# Minibinder variants against a MarR family regulator

Our target is a DNA-binding transcriptional regulator of the MarR family.

Target sequence: MTEPRWLDEHEKAAWIAFLSATNLVNRRLEQQLKDDAGLSHTQYEVLVQLNAADGGALRMTELADRLVTSKSGLTYQITQLERAGLVFRRSCPSDVRGVFAEITDQGREMLRLAAPGHVEAVRHALIDVLSPDQLAHIAEGLGEVARRLRS

Starting binder: GLAERVAEFERLLAESIAAKEAGDRARYVRVLRRLLPLSRRIKARYEELHREAKRDYPGDEARLFETGDVVGAYRIAVNLYRRLLKKYAQ

Predicted structure:
Amino acid sequence: MTEPRWLDEHEKAAWIAFLSATNLVNRRLEQQLKDDAGLSHTQYEVLVQLNAADGGALRMTELADRLVTSKSGLTYQITQLERAGLVFRRSCPSDVRGVFAEITDQGREMLRLAAPGHVEAVRHALIDVLSPDQLAHIAEGLGEVARRLRS
Amino acid sequence: GLAERVAEFERLLAESIAAKEAGDRARYVRVLRRLLPLSRRIKARYEELHREAKRDYPGDEARLFETGDVVGAYRIAVNLYRRLLKKYAQ
């Protein structure tokens, strides 16, 4: 049985910092959205992704992929948004297996109202803490990791 | 009862959308002023039902999910209407 290549001190520090910062930022942002808009972070990101999409709609499978979440977990979040009138689901006439989620005008209004406070929370928790160089290295390094894991 | 309140919510929601589309700010605010307290009452009733589901029917997953889903939806609605009133009623 071969020994693994254990992490050295530098690699451990980076790994621990990544895990800690991610968990702490996530916890802060989840609480901010709950308090300010009554939304989960996933629900907020659903509105962001749909609002950015052509026609305000995406296939449920594509949306799950973009949010890096399970289809069942996404379905739960979408059901709440749909009951609140922020999103609706529809079938695609040209693809009987395709289910689309589409943002409503009320969903766009919710996003417009919630986005400024959320952006301020993201800046306070992460962006303004870091130098421009640190931000560039995070975007490059973590972006590469995400690209390899998505493939 | 509860079913009648939910039906009224759906009607008022549709009316709020129509008022917004028409650019009728006064009507929109009037409808929102009805939606907010109604949403709060429905949410509170479903919170009670959800607690009962956990206490009295702990093995009934469908009941737990249904009541929890509805609480989540009305929490979103309450927050939306509160913010919309702050924006448009000024």
């Amino acid at each position: 049985m071969t020994e693994p290549r254990w992490l050295d001190e530098h690699e451990k520090a980076a790994w621990i910092a990544f895990l800690s910062a991610t968990n702490l930022v996530n916890r802060r942002l989840e609480q901010q959205l709950k308090d300010d808009a009554g939304l989960s972070h996933t629900q907020y990101e659903v509105l962001v992704q749909l609002n950015a999409a052509d026609g305000g709609a995406l296939r449920m499978t594509e949306l799950a992929d973009r949010l890096v979440t399970s289809k069942s977990g996404l379905t739960y979040q979408i059901t709440q948004l749909e009951r609140a009138g922020l999103v609706f689901r529809r079938s695609c006439p040209s693809d009987v297996r395709g289910v689309f989620a589409e943002i409503t005008d009320q969903g766009r209004e919710m996003l417009r109202l919630a986005a400024p406070g959320h952006v301020e929370a993201v800046r306070h928790a992460l962006i303004d803490v870091l130098s421009p160089d640190q931000l560039a290295h995070i975007a490059e390094g973590l972006g590469e990791v995400a690209r390899r894991l998505r493939s | 009862g509860l079913a009648e309140r939910v039906a009224e919510f759906e009607r008022l929601l549709a009316e709020s959308i129509a008022a917004k589309e028409a650019g009728d700010r006064a009507r929109y605010v009037r409808v929102l002023r009805r939606l907010l307290p109604l949403s709060r009452r429905i949410k509170a009733r479903y919170e009670e039902l959800h607690r009962e589901a956990k206490r009295d029917y702990p093995g009934d997953e469908a009941r737990l999910f249904e009541t929890g889903d509805v609480v989540g939806a009305y929490r979103i609605a309450v927050n939306l209407y509160r913010r919309l009133l702050k924006k448009y009623a000024q």

Every structure and every shift in binding here comes from computation, not measurement.

## Step 1: L to Y at position 80

We begin with L to Y at position 80, in the binder's third helix, where leucine rests against target M110. Introducing this replacement is predicted to lower binding sharply, so we keep the starting design. No reliable bound arrangement emerges, leaving no contacts to inspect. Perhaps this version of the binder cannot accommodate the larger ring.

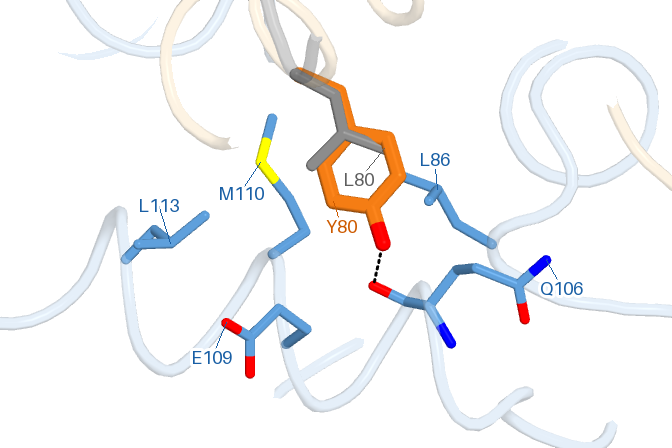
L to Y at binder position 80, with the old side chain gray, the new one orange, and target L86, Q106, E109, M110 and L113 blue. Only one of the repeated predictions is pictured each time, with dashes for its possible hydrogen bonds; some don't hold up in repeat predictions, and the text doesn't count them.

## Step 2: L to M at position 13

Next is L to M at position 13, in the first helix, where leucine grazes target Q106. With this variant, binding is expected to increase, making it the best design so far. Methionine brushes target R83, A84, G85 and Q106, while binder R75 loses a hydrogen bond to the backbone of target G38. Such faint contacts don't readily explain the gain.

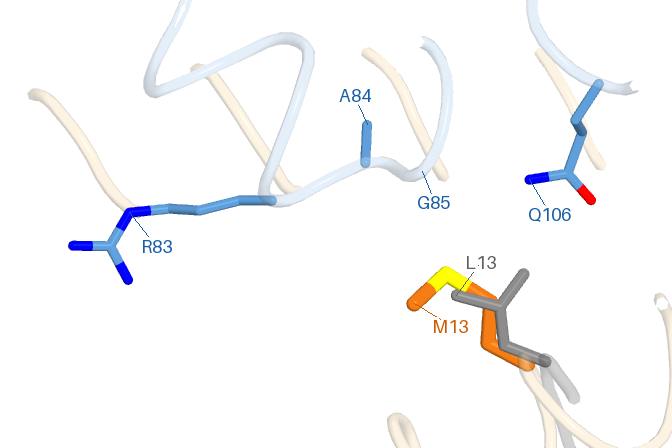
L to M at binder position 13, with target R83, A84, G85 and Q106.

## Step 3: F to W at position 65, R to E at position 82

In the third helix, we pair F to W at position 65 with R to E at position 82. The phenylalanine lies against target Y76, and the arginine just reaches target D36. Applied to the best design so far, the pair is neutral for predicted binding, and we set it aside. Tryptophan still meets target Y76, plausibly doing the same job, while glutamate finds no lasting partner.

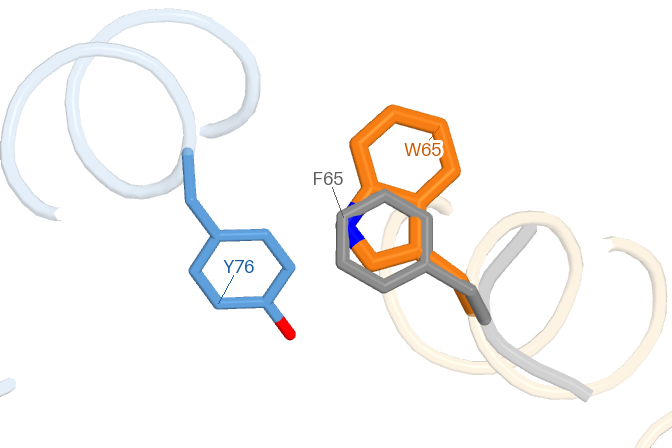
F to W at binder position 65, with target Y76.

## Step 4: R to L at position 83

Now take R to L at position 83. This third-helix arginine hydrogen-bonds to the backbones of target D36 and L113 and leans on the latter. If we make the replacement, the binder is predicted to bind far better, so we carry it forward. Leucine keeps the contact with target L113, and binder R82 takes up a bond to the backbone of target D36. A compact nonpolar side chain probably suits this spot better than a long, charged one.

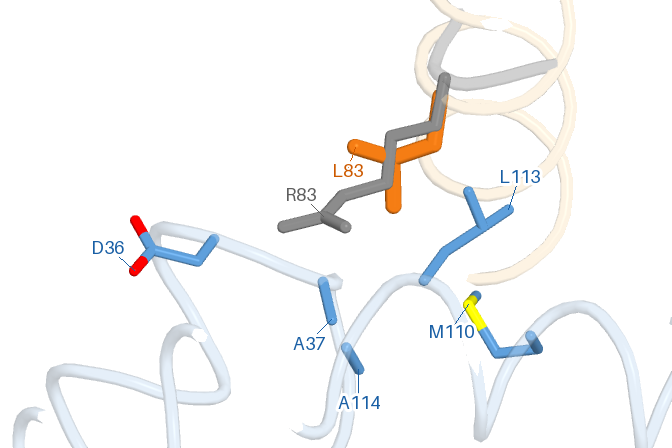
R to L at binder position 83, with target D36, A37, M110, L113 and A114.

## Step 5: N to F at position 79, L to F at position 83

Here we combine N to F at position 79, which touches target A37 and G38, with L to F at position 83, which touches target L113. Introducing both is expected to lower binding, and we keep neither. Binder F79 spreads across target D35 through G38, and F83 meets target A37, M110 and L113, but binder R82 loses its backbone bond. The rings may crowd the site, though we can't blame either alone.

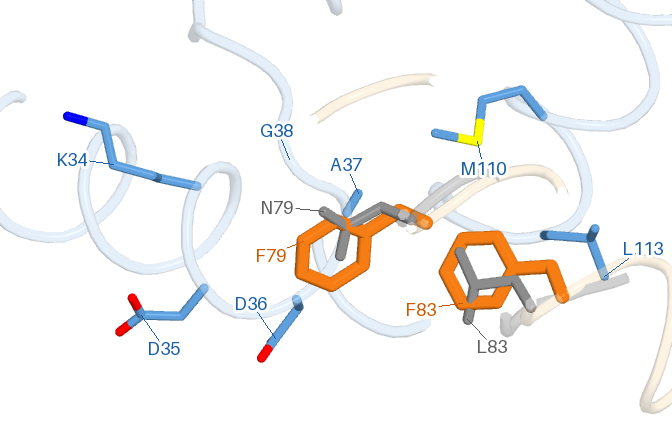
N to F at binder position 79 and L to F at 83, with target K34 through G38, M110 and L113.

## Step 6: F to R at position 65, I to V at position 76

We try F to R at position 65 alongside I to V at position 76. The phenylalanine contacts target Y76; the isoleucine, midway along the third helix, nestles among target L39, Q80, L81, A84 and L86. For this variant, binding is expected to stay level with the best design so far, which stands. Arginine makes no stable contact, while valine retains target L39, A84 and L86, apparently enough of the hydrophobic patch.

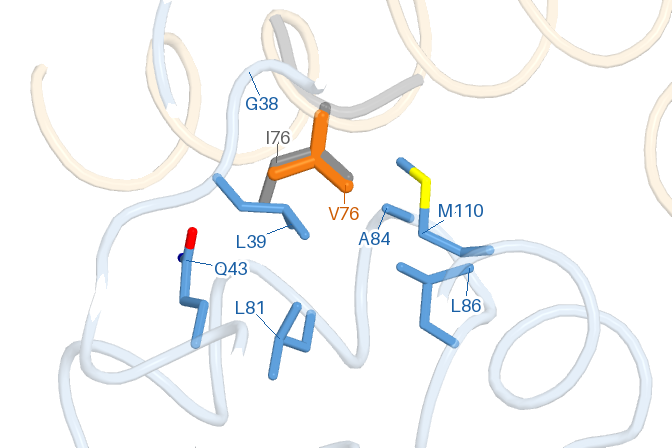
I to V at binder position 76, with target residues including L39, L81, A84 and L86.

## Step 7: D to W at position 69, I to S at position 76

Consider D to W at position 69 with I to S at position 76. The third-helix aspartate touches target Y76 and forms a salt bridge with target R83; the isoleucine occupies the patch we just saw. Applied together, these replacements strongly disfavor predicted binding, and we drop them. The model cannot place the binder with confidence. Small, polar serine may leave the patch unfilled, or the bulky tryptophan may interfere.

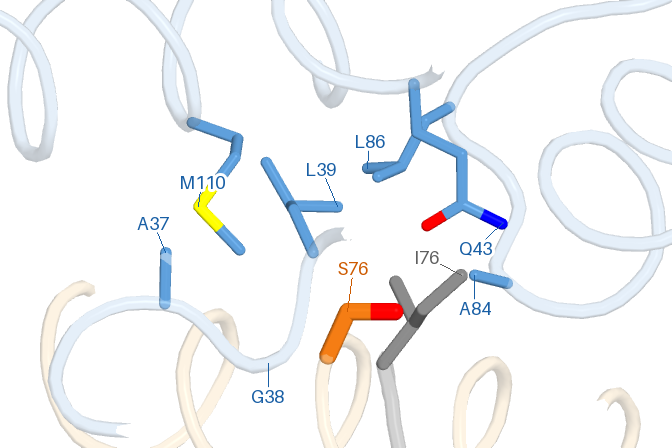
I to S at binder position 76, with target residues including L39, A84 and L86.

## Step 8: V to G at position 70, L to Y at position 80

Now V to G at position 70 accompanies L to Y at position 80. The valine, also in the third helix, skims target R83, and the leucine contacts target M110. If both are made, the binder is predicted to bind better, and we keep them.

Glycine still only skims target R83, which gains a hydrogen bond from binder Y46. The new tyrosine settles against target L86, Q106, E109, M110 and L113, and hydrogen-bonds to the Q106 backbone. That broad fit plausibly helps, yet the same replacement fared badly in step 1. Binder positions 13, 70 and 83 all differ now, so we can't say which accounts for the reversal.

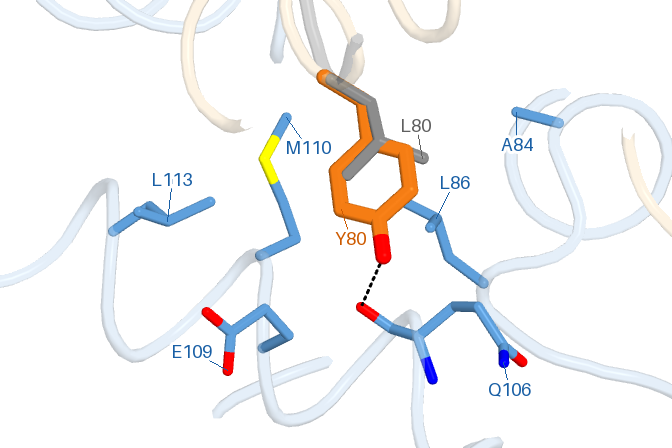
L to Y at binder position 80, with target A84, L86, Q106, E109, M110 and L113.

## Step 9: K to D at position 87

Near the binder's C-terminus, we make K to D at position 87. The lysine forms a salt bridge with target E109 and rests on target L113. Introducing aspartate is predicted to leave binding intact, and we stay with lysine. Aspartate pairs with target R112 instead and still touches L113, while binder Y80 loses its backbone bond and its contact with target L113. Having both charges nearby probably lets the target accept either.

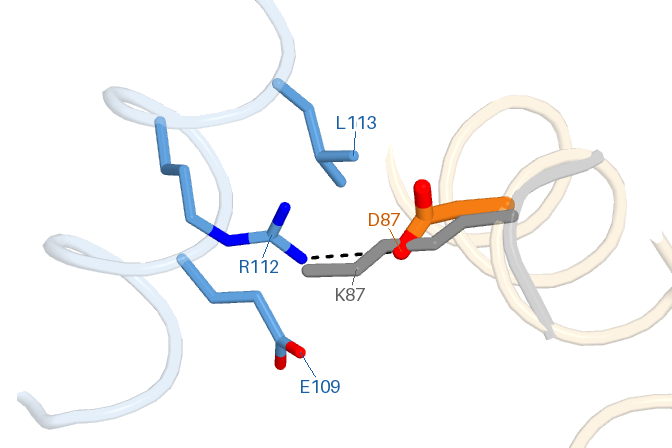
K to D at binder position 87, with target E109, R112 and L113.

## Step 10: F to Y at position 9, R to M at position 75

Next come F to Y at position 9 and R to M at position 75. The first-helix phenylalanine grazes target R83; the third-helix arginine lies on target G38, near the similarly charged target K34. With this variant, binding is expected to fall below the best design so far, so we discard it. Tyrosine brushes target A84, and methionine stays on G38. Binder Y80 loses its contact with target L86 and its backbone bond, which may outweigh any relief of charge repulsion.

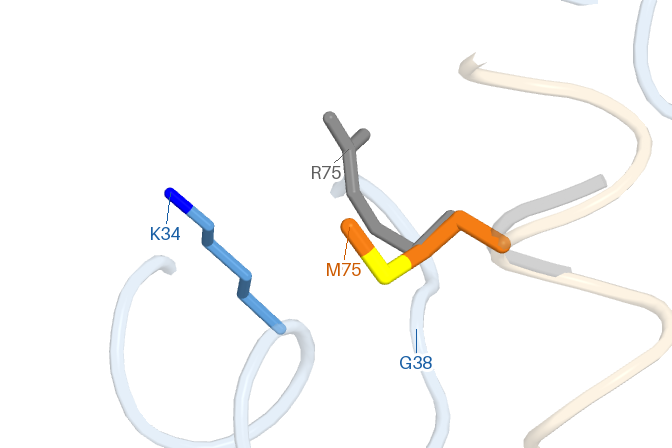
R to M at binder position 75, with target K34 and G38.

## Step 11: N to P at position 79

We turn to N to P at position 79, where asparagine sits against target A37 and G38. Applied to the best design so far, this disfavors modelled binding and isn't kept. Proline contacts only target A37; binder I76 also loses target L86, and binder Y80 loses target E109. Proline cannot donate a backbone hydrogen bond, so it likely distorts the helix carrying these residues.

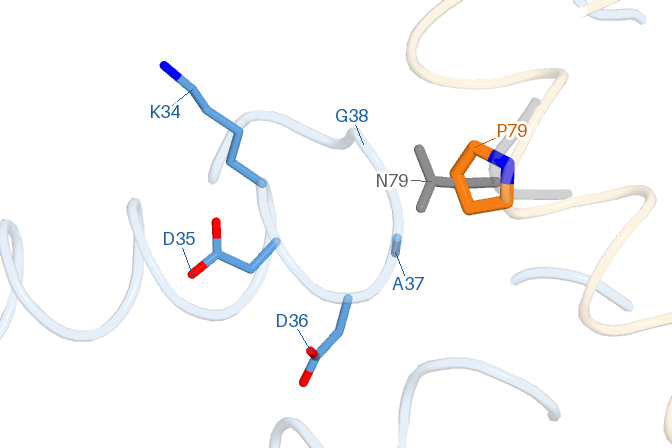
N to P at binder position 79, with target K34 through G38.

## Step 12: D to A at position 69

What about D to A at position 69, where aspartate forms a salt bridge with target R83? If this replacement is made, the binder is expected to bind better, and we adopt it. Alanine lightly touches target Y76, T79, Q80 and R83. Binder F65 gains contact with target T79, while binder Y46 loses its bond to target R83. Perhaps shedding water from the aspartate costs more than its salt bridge repays.

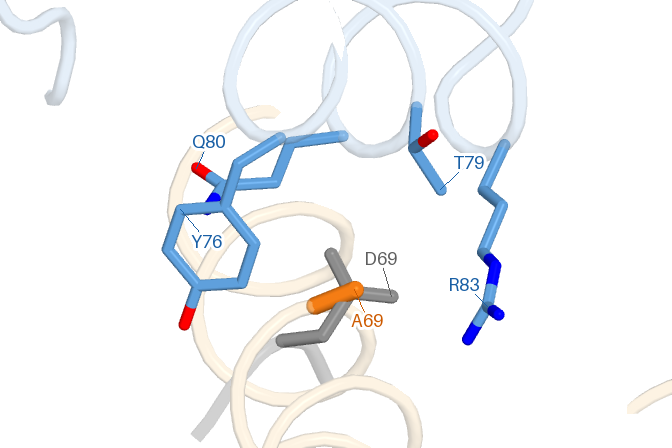
D to A at binder position 69, with target Y76, T79, Q80 and R83.

## Step 13: G to I at position 68

Next door, we try G to I at position 68, where glycine scarcely reaches target Y76 and Q80. Introducing isoleucine is predicted to lower binding, so glycine stays. The larger side chain makes the same faint contacts, and binder F65 loses target T79. The bulk may nudge this part of the helix out of place.

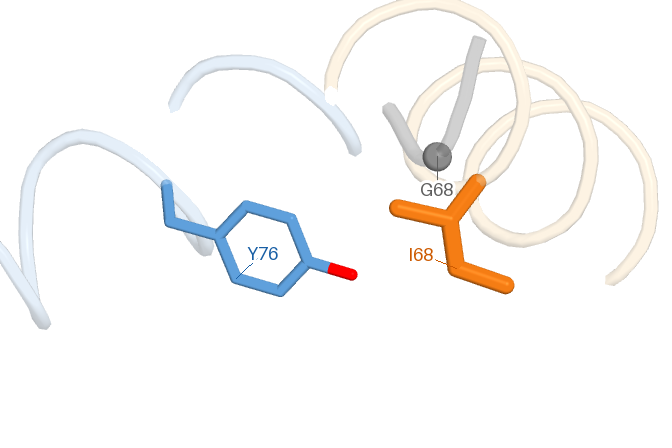
G to I at binder position 68, with target Y76.

## Step 14: I to A at position 17

Back in the first helix, we make I to A at position 17, which rests against target Q106. For this variant, binding is expected to match the best design so far, and we retain isoleucine. Alanine hardly reaches target Q106, suggesting that this contact contributes little.

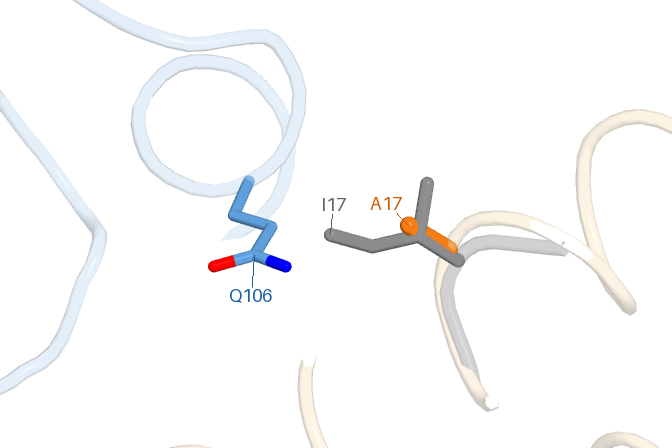
I to A at binder position 17, with target Q106.

## Step 15: N to A at position 79

With N to A at position 79, we revisit the asparagine beside target A37 and G38. Applied to the best design so far, the replacement is computed to be binding-neutral, and we leave it out. Alanine touches only target A37, just as proline does. That suggests proline's penalty comes from the helix backbone rather than the missing contact with target G38.

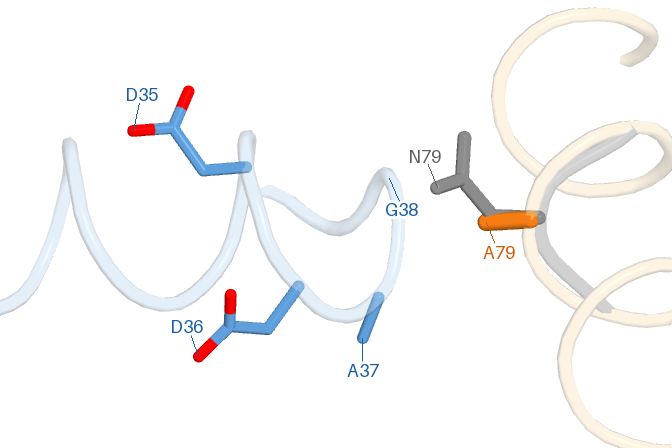
N to A at binder position 79, with target D35 through G38.

## Step 16: I to L at position 17, F to K at position 65

We pair I to L at position 17 with F to K at position 65. The isoleucine contacts target Q106, and the phenylalanine covers target Y76 and T79. If both are made, the binder is predicted to bind about equally well, so neither is adopted. Leucine keeps the Q106 contact, while lysine merely brushes target Y76. Binder A69 now rests against that tyrosine, possibly compensating.

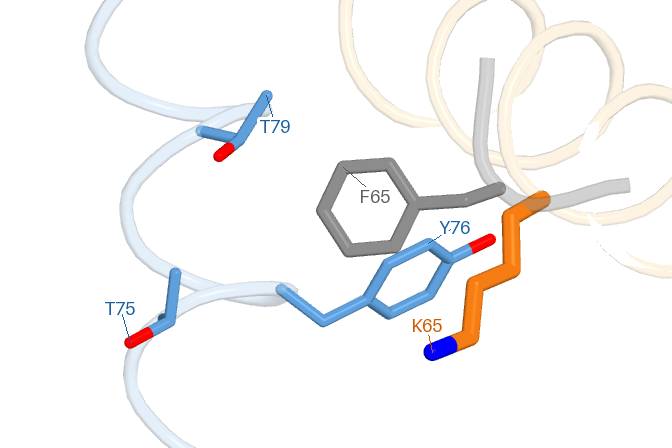
F to K at binder position 65, with target T75, Y76 and T79.

## The replacements carried forward

The best design overall carries L to M at position 13, D to A at 69, V to G at 70, L to Y at 80 and R to L at 83. It is predicted to bind far better than the start, with a confidently modelled interface.

Final binder: GLAERVAEFERLMAESIAAKEAGDRARYVRVLRRLLPLSRRIKARYEELHREAKRDYPGDEARLFETGAGVGAYRIAVNYYRLLLKKYAQ

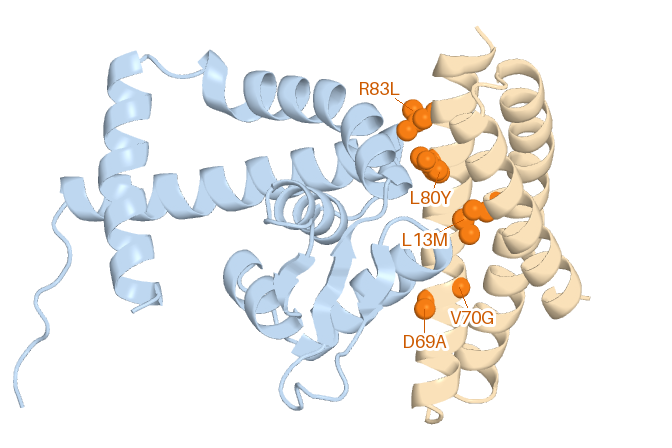
The whole final complex, with the target pale blue, the binder pale orange, and side chains that differ from the start as orange spheres.

So what does this target want? The predictions favor a largely hydrophobic face on the binder's third helix. Position 76 suits isoleucine, or apparently valine, against target L39, A84 and L86. Position 83 prefers leucine to arginine beside target L113, our clearest single gain. Tyrosine at 80 spans the surface around target M110, although its success depends on the rest of the binder. Binder A73 and L84 complete this face but were never varied.

Around it, the predictions favor small residues, glycine at 68 and alanine at 69, and accept asparagine or alanine at 79. Binder positions 17 and 65 appear tolerant, and 87 takes either charge. Predicted binding suffers with proline at 79 or isoleucine at 68, and with three pairs whose members we can't separate: phenylalanines at 79 and 83, tyrosine at 9 with methionine at 75, and especially tryptophan at 69 with serine at 76.